An isoleucine on one helix of the target sits in the middle of this site, with a nanobody's hydrophobic side chains gathered around it. The target is a predicted nucleic acid-binding protein with a PIN domain, from Eubacteriales. Every structure and change in binding below is computed rather than measured.

Target sequence: MIICNSGPLITLSKIGYLHLLPAIFGRIFIPEAVYNEVVENGAGLPGAEEVRNADFIRVLKVENQLAVNILLGHLDLGETEVIVLAKEKNAKAVLLDDRKARTYARGADIEVFGTMFVLYSGLRRGLIKDSYEELLTKLHRAGMRIADHIVARLYEQ

Starting nanobody: QVQLQESGGGLVQAGGSLRLSCAGSGRTLNTYILAWFRQAPGKEREFVSSITRFSDVTVYRDSVKGRFTIARDNAANAVYLQMNSLKPEDTAVYYCAAYDVLSGQGYWGQGTQVTVSS

This is the structural model for those sequences.
């Protein structure tokens, strides 16, 4: 079971690679806070229609409100619900890009993947046809700040 | 199996101070995020403050910043809330809470009444 935050959904949608998620992970789970952020509050923005229409995405409700309320002091609502939902469901991994959120997830004994892992896996599976320069341009336009050498390492097979 | 017991509540005049204590029993709290919540009559329980297991990161509700200080004492298995410059709107039952991110387990205390008179 893989639980995804809004960041990876939005970035992958912007660069046209949202469908890497089912190819790598199969079914993806998101908490209600992430769905609301991307689909409802983000209506008309990149990711909203893609996530709304994705049959590989399941939305789940977080039950442990004590945990949510405590962690909201430290993380945003989407990140909080990803981590709390992962503990509730005994999920083995989450998709999180924010450094602070990743640290909390690792402290909860949850494996952490990010957007760069998804891109790496997509390249190794032959699912990304973009060249290094094309992918770097797409990531830049999507607002993802990443060092060129990290993107170049994705192509070092 | 964790029990949390608050103490130190009472009646105080506006501008005064109180120190709340919360003692844990049954299990050490040193790996827990510890927090204070409060509930005024007819209102929902609201977050006041929290402190991470390393005592280096604290969070405060905006309305209490600069007036309240949370602290933990792992040797005493306790968390404290120092409340200064108290206002009538601080009147509530104050609850201690603990959450262990690793186990996913969380606990509430019994609550202690704080009443601030004008």

Numbering runs sequentially along each chain, not by an antibody scheme, making that isoleucine Ile70. All substitutions are in the binder, and each design is built on and compared with the best so far, called the template.

Q: Does p.Ile33Val, where CDR1 rests on target Ile70, improve complementarity?

A: No, predicted binding worsens. Valine still meets Ile70, and binder Thr52 gains target His74, so the contacts don't explain the loss.

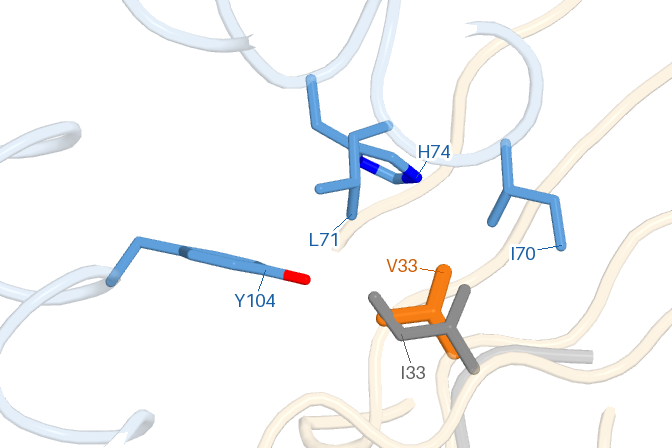
Here p.Ile33Val appears with the old side chain gray, the new one orange, and target Ile70, Leu71, His74 and Tyr104 blue. These views use one predicted model apiece and draw its polar contacts as dashes; some don't hold up in repeat predictions, and the text doesn't count them.

Q: True or false: p.Ser50Thr with p.Tyr99Glu would cost some binding. The serine hydrogen-bonds to target His74, and the tyrosine covers target Ala67, Ile70 and Leu71.

A: True, predicted binding falls sharply, and no reliable pose emerges. A charge on that hydrophobic patch is a plausible cause, though neither substitution is isolated.

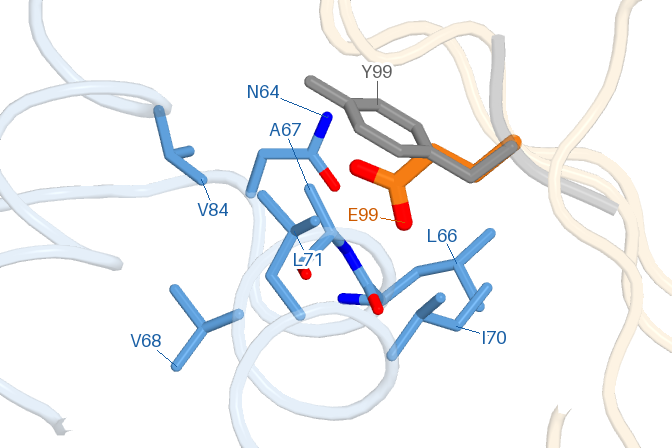
The p.Tyr99Glu substitution is overlaid on the earlier pose, near target Ala67, Ile70 and Leu71.

Q: What's p.Ala35Val likely to do, given that the alanine only grazes target Ile70?

A: Likely diminish binding greatly. The binder cannot be placed with confidence, perhaps because a branched side chain has no room here.

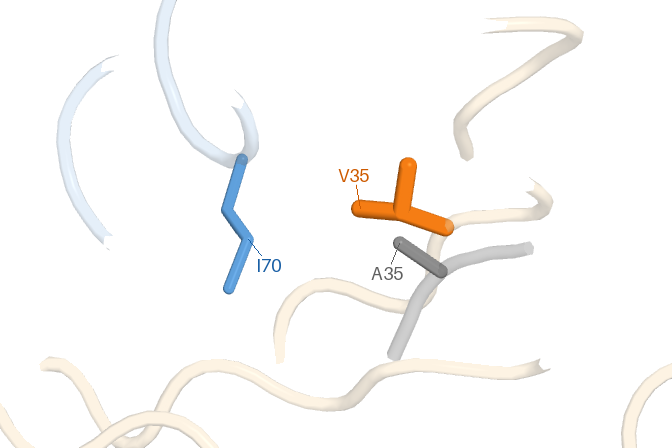
The p.Ala35Val substitution is shown with target Ile70.

Q: Do p.Thr52Arg and p.Tyr99Glu improve the fit? The threonine brushes target His74 and Tyr104, while the tyrosine lies on target Ala67, Ile70 and Leu71.

A: No, modelled binding is far worse, with no dependable pose. Glu99 is again a suspect, but the arginine may contribute.

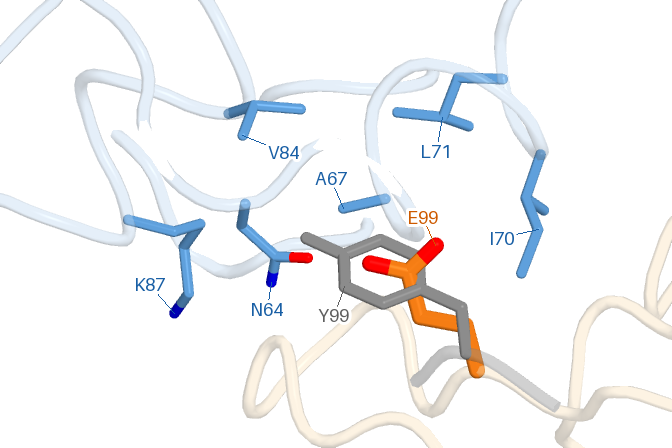
This view shows p.Tyr99Glu with target Ala67, Ile70, Leu71 and Lys87.

Q: True or false: p.Gly104Lys, at a CDR3 glycine skimming target Asn64 and Lys87, would weaken binding.

A: True, the predicted loss is large and the pose uncertain. Lysine may repel Lys87, or the loop may need glycine's flexibility.

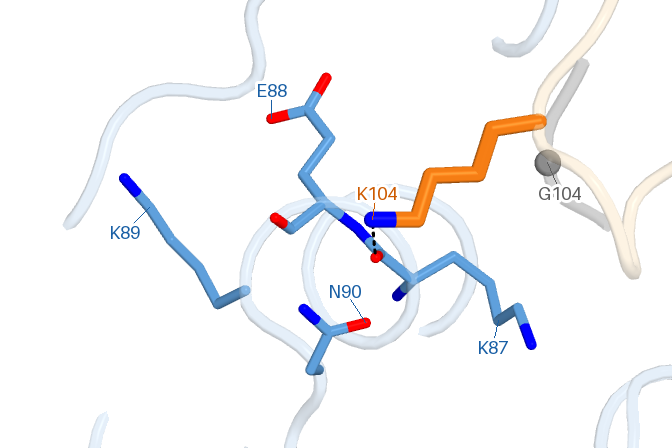
Target Lys87, Glu88, Lys89 and Asn90 are drawn with p.Gly104Lys.

Q: What's p.Val101Leu likely to do, where valine leans on target Ala108?

A: Likely enhance binding, and this becomes the template. Leucine keeps Ala108 and adds target Leu71 and Tyr104, apparently reaching hydrophobic surface that valine is too short to cover.

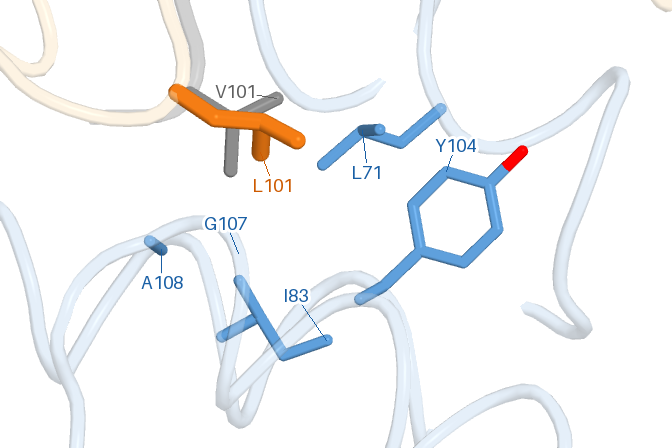
The p.Val101Leu substitution appears among target Leu71, Tyr104 and Ala108.

Q: Does p.Thr52Trp improve complementarity, now that the threonine rests against target His74?

A: No, predicted binding worsens, although tryptophan touches target Leu71 and Tyr104 as well as His74. Its bulk may crowd a surface that binder Leu101 already occupies.

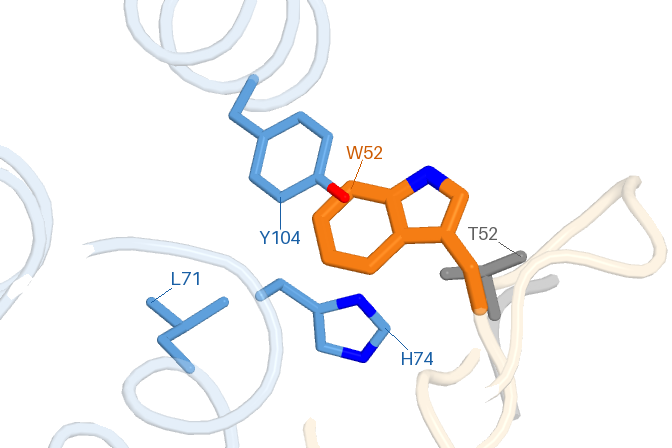
Here p.Thr52Trp is shown with target Leu71, His74 and Tyr104.

Q: True or false: p.Ala35Ile with p.Leu101Tyr would cost binding. The alanine just reaches target Ile70, and the leucine contacts target Leu71, Tyr104 and Ala108.

A: True, computed binding drops steeply, leaving no trustworthy pose. Either larger side chain could overfill its space.

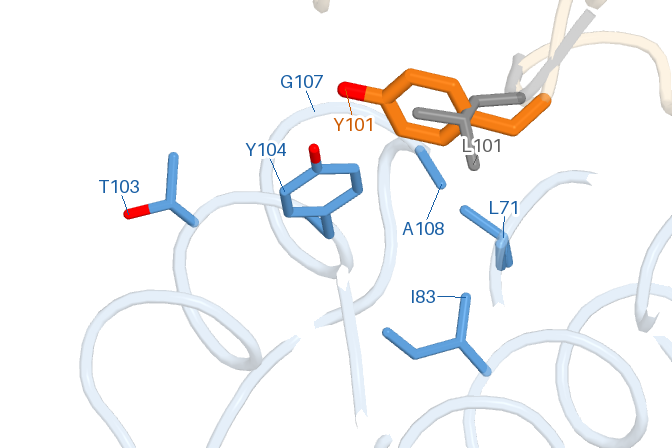
Target Leu71, Ile83, Tyr104 and Ala108 accompany p.Leu101Tyr.

Q: What's p.Leu101Tyr likely to do alone, replacing that same leucine?

A: Likely diminish binding severely. Tyrosine meets target Gly107 and Ala108 but loses Leu71 and Tyr104, suggesting that its long, polar-tipped ring cannot settle where leucine does.

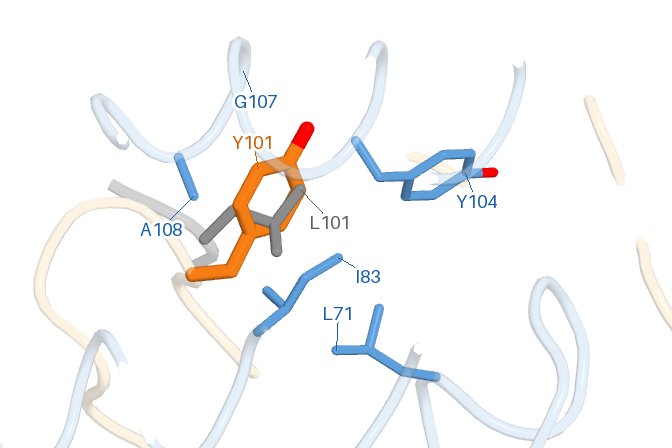
This close-up shows p.Leu101Tyr with target Leu71, Tyr104, Gly107 and Ala108.

Q: Does p.Arg53Asp, at a CDR2 arginine that scarcely reaches target Gly107, improve the fit?

A: No, predicted binding is about unchanged, and the template stays. Aspartate makes no lasting contact, while binder Ala97 picks up target Ile70. A tolerated charge reversal suggests a peripheral position.

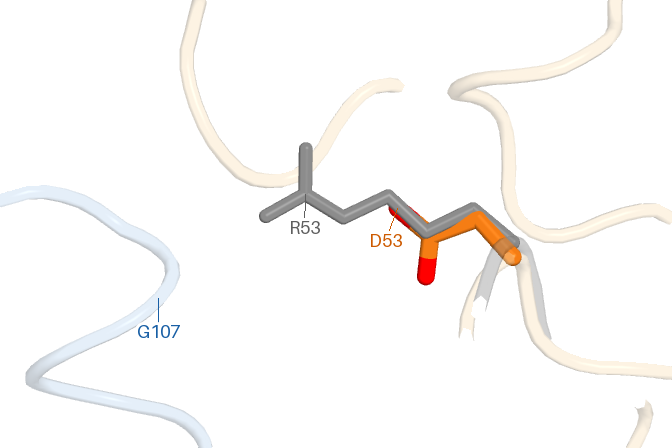
The p.Arg53Asp substitution is drawn with target Gly107.

Q: True or false: p.Ile33Thr, at the isoleucine lying against target Ile70, would sacrifice some binding.

A: True, modelled binding weakens. Threonine keeps Ile70, but binder Leu101 loses target Leu71. A smaller, more polar residue probably supports this hydrophobic cluster less well.

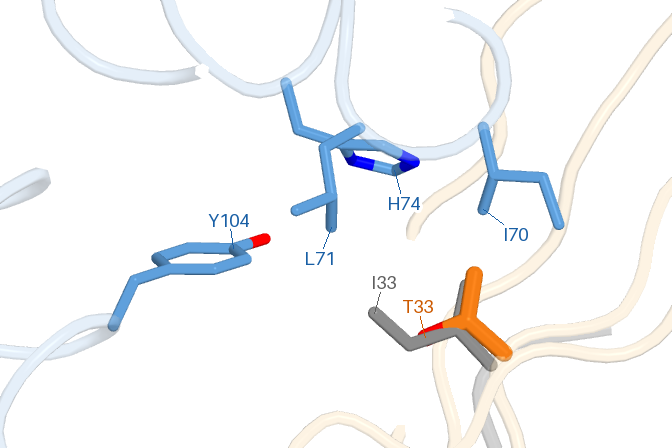
Here p.Ile33Thr appears with target Ile70, Leu71, His74 and Tyr104.

Q: What's p.Val57Ser likely to do, where valine lightly touches target His74?

A: Likely enhance binding, so it joins the template. Serine also only grazes His74, while binder Phe37 gains target Leu66. A small polar group may suit this edge, though the contacts give no clear explanation.

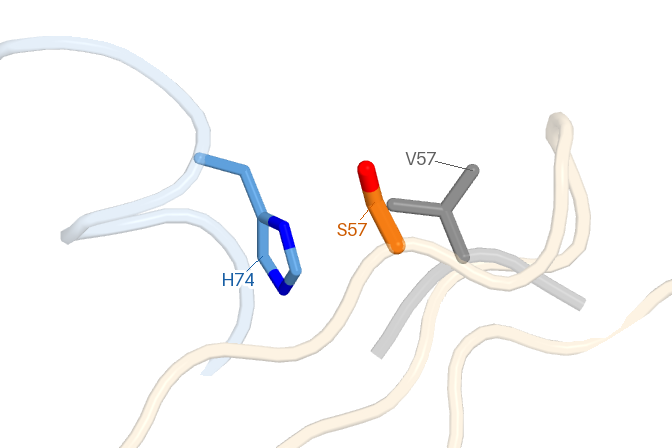
Target His74 is shown with p.Val57Ser.

Q: Do p.Ala98His and p.Leu102Ile improve complementarity? The alanine skims target Leu66 and Ile70, and the leucine's backbone hydrogen-bonds to target Lys87.

A: No, predicted binding worsens. Histidine remains marginal, while isoleucine keeps the backbone bond and meets target Ala108. Binder Thr52 and Ser57 gain hydrogen bonds to target Tyr104 and His74, respectively, but binder Leu101 loses target Tyr104 and Gly107. That lost packing may outweigh the gains, and either substitution could be responsible.

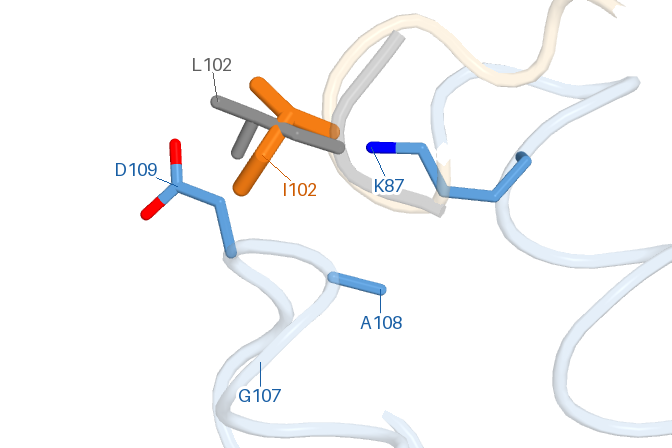
This view shows p.Leu102Ile with target Lys87, Gly107, Ala108 and Asp109.

Q: True or false: p.Leu101Phe would cost binding, with leucine currently touching target Leu71, Tyr104, Gly107 and Ala108.

A: True, some predicted binding is lost. Phenylalanine keeps those partners and adds target Ile83, and binder Gly104 gains a backbone hydrogen bond to target Asn64. The contacts don't account for the decline; a rigid ring may fit less comfortably than leucine.

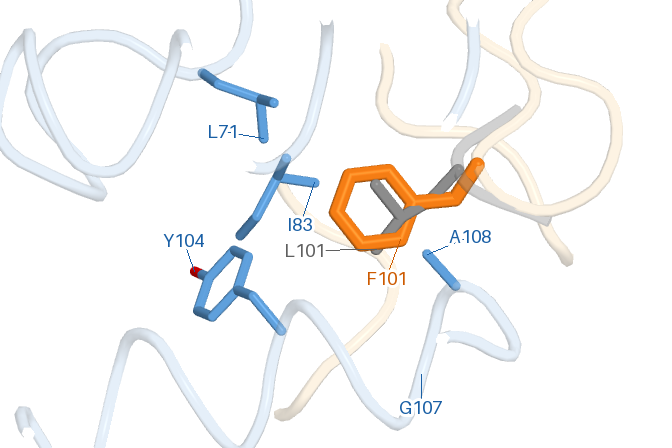
The p.Leu101Phe substitution appears among target Leu71, Ile83, Tyr104 and Ala108.

Q: What are p.Tyr99Arg and p.Gly104Glu likely to do? The tyrosine sits on target Ala67 and Ile70, and the glycine brushes target Asn64 and Lys87.

A: Likely diminish binding greatly, with no convincing pose. Designs with either charge at either position fare badly, hinting that packing and loop shape matter more than the sign, though this pair's effects cannot be separated.

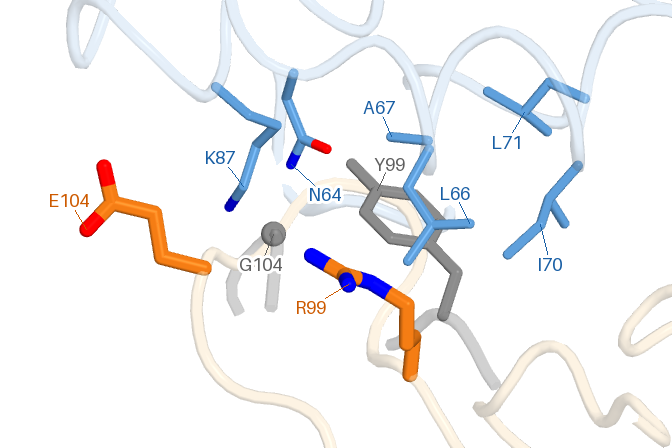
Both p.Tyr99Arg and p.Gly104Glu are drawn with target Asn64, Ala67, Ile70 and Lys87.

Q: Does p.Tyr107Asn, at a tyrosine in glancing contact with target Leu66, improve the fit?

A: No, computed binding is about the same, and the template stays. Asparagine is equally marginal. Binder Tyr99 takes over target Leu66 from binder Phe37, and binder Leu101 loses target Gly107. The removed ring seems dispensable.

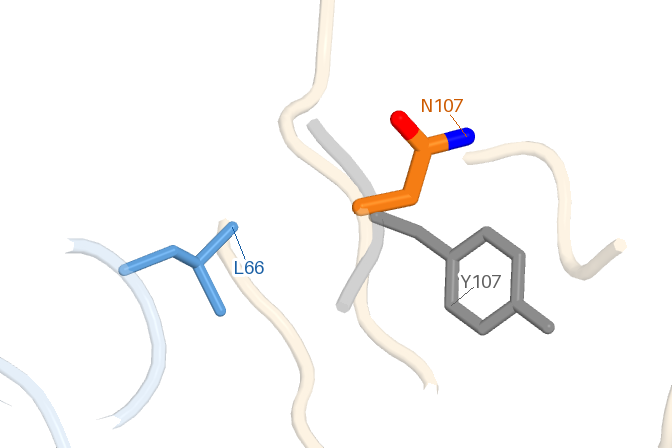
Here p.Tyr107Asn is shown with target Leu66.

Q: True or false: p.Ile33Val with p.Gly106Ile would cost binding. The old isoleucine rests on target Ile70, and the glycine hardly reaches target Leu66.

A: False; the design gains predicted binding, and both substitutions enter the template. Binder Ile106 covers target Leu66, Ala67 and Ile70, and Val33 meets target Ile70 and Leu71. Elsewhere in the binder, Phe47 gains target Asn69, Ser50 presses on target Ile70, and Thr52 hydrogen-bonds to target Tyr104, while Leu101 loses target Tyr104 and Gly107. Since p.Ile33Val alone does worse on the starting design, the new hydrophobic cover from Ile106 probably drives the gain, though the backgrounds differ.

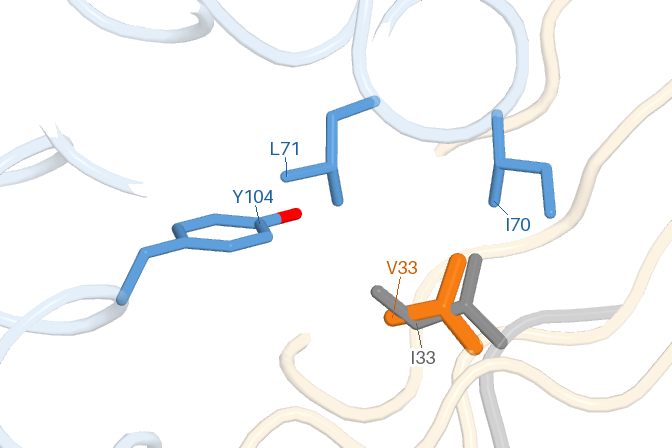
Target Ile70, Leu71 and Tyr104 accompany p.Ile33Val.

Q: What are p.Ser50Pro and p.Ile106Leu likely to do? The serine touches target Ile70 and hydrogen-bonds to its backbone and to target His74; the isoleucine spans target Leu66, Ala67 and Ile70.

A: Likely diminish binding sharply. Proline, lacking a hydroxyl, merely grazes Ile70, and leucine keeps only Leu66. Binder Leu101 regains target Tyr104, but binder Phe37, Thr52 and Phe54 lose their respective links to target Asn69, Tyr104 and Thr103. Lost hydrogen bonds and thinner packing may both contribute.

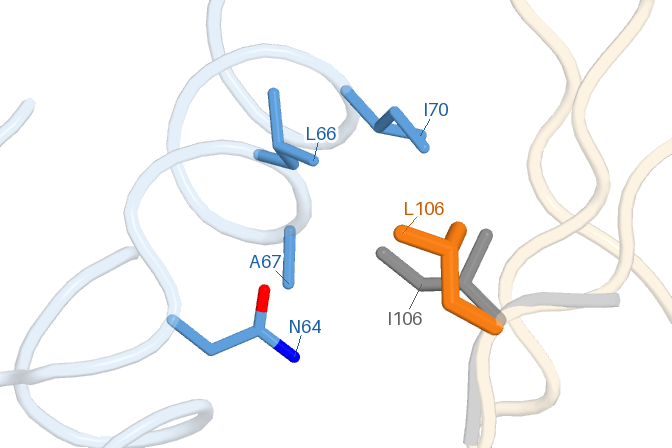
This close-up shows p.Ile106Leu with target Asn64, Leu66, Ala67 and Ile70.

The best design overall carries p.Ile33Val, p.Val57Ser, p.Val101Leu and p.Gly106Ile. Its interface is confidently modelled, and it is predicted to bind far better than the starting nanobody.

Final sequence: QVQLQESGGGLVQAGGSLRLSCAGSGRTLNTYVLAWFRQAPGKEREFVSSITRFSDSTVYRDSVKGRFTIARDNAANAVYLQMNSLKPEDTAVYYCAAYDLLSGQIYWGQGTQVTVSS

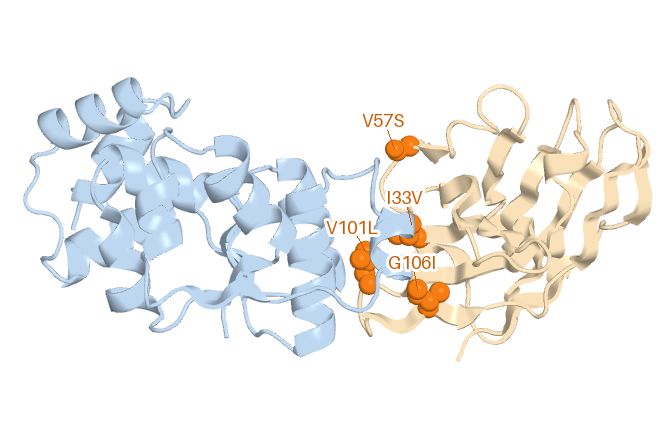
The final complex shows the target in pale blue and the binder in pale orange, with substituted side chains as orange spheres.

For this target, the predictions favor hydrophobic cover over its helical Leu66, Ala67, Ile70 and Leu71, supplied by binder Val33, Phe37, Tyr99, Ile106 and Trp108. At binder position 101, between target Leu71 and Ala108, they prefer leucine to valine or either aromatic tried. Small hydroxyl side chains suit the polar edge, where binder Ser50 and Ser57 hydrogen-bond to target His74, and binder Thr52 to target Tyr104. The backbone of binder Leu102 holds target Lys87.

The predictions also favor keeping binder position 35 small and 104 as glycine, while avoiding a polar residue at 33, bulk at 52 and, on evidence from paired substitutions only, charge at 99 or the loss of Ser50.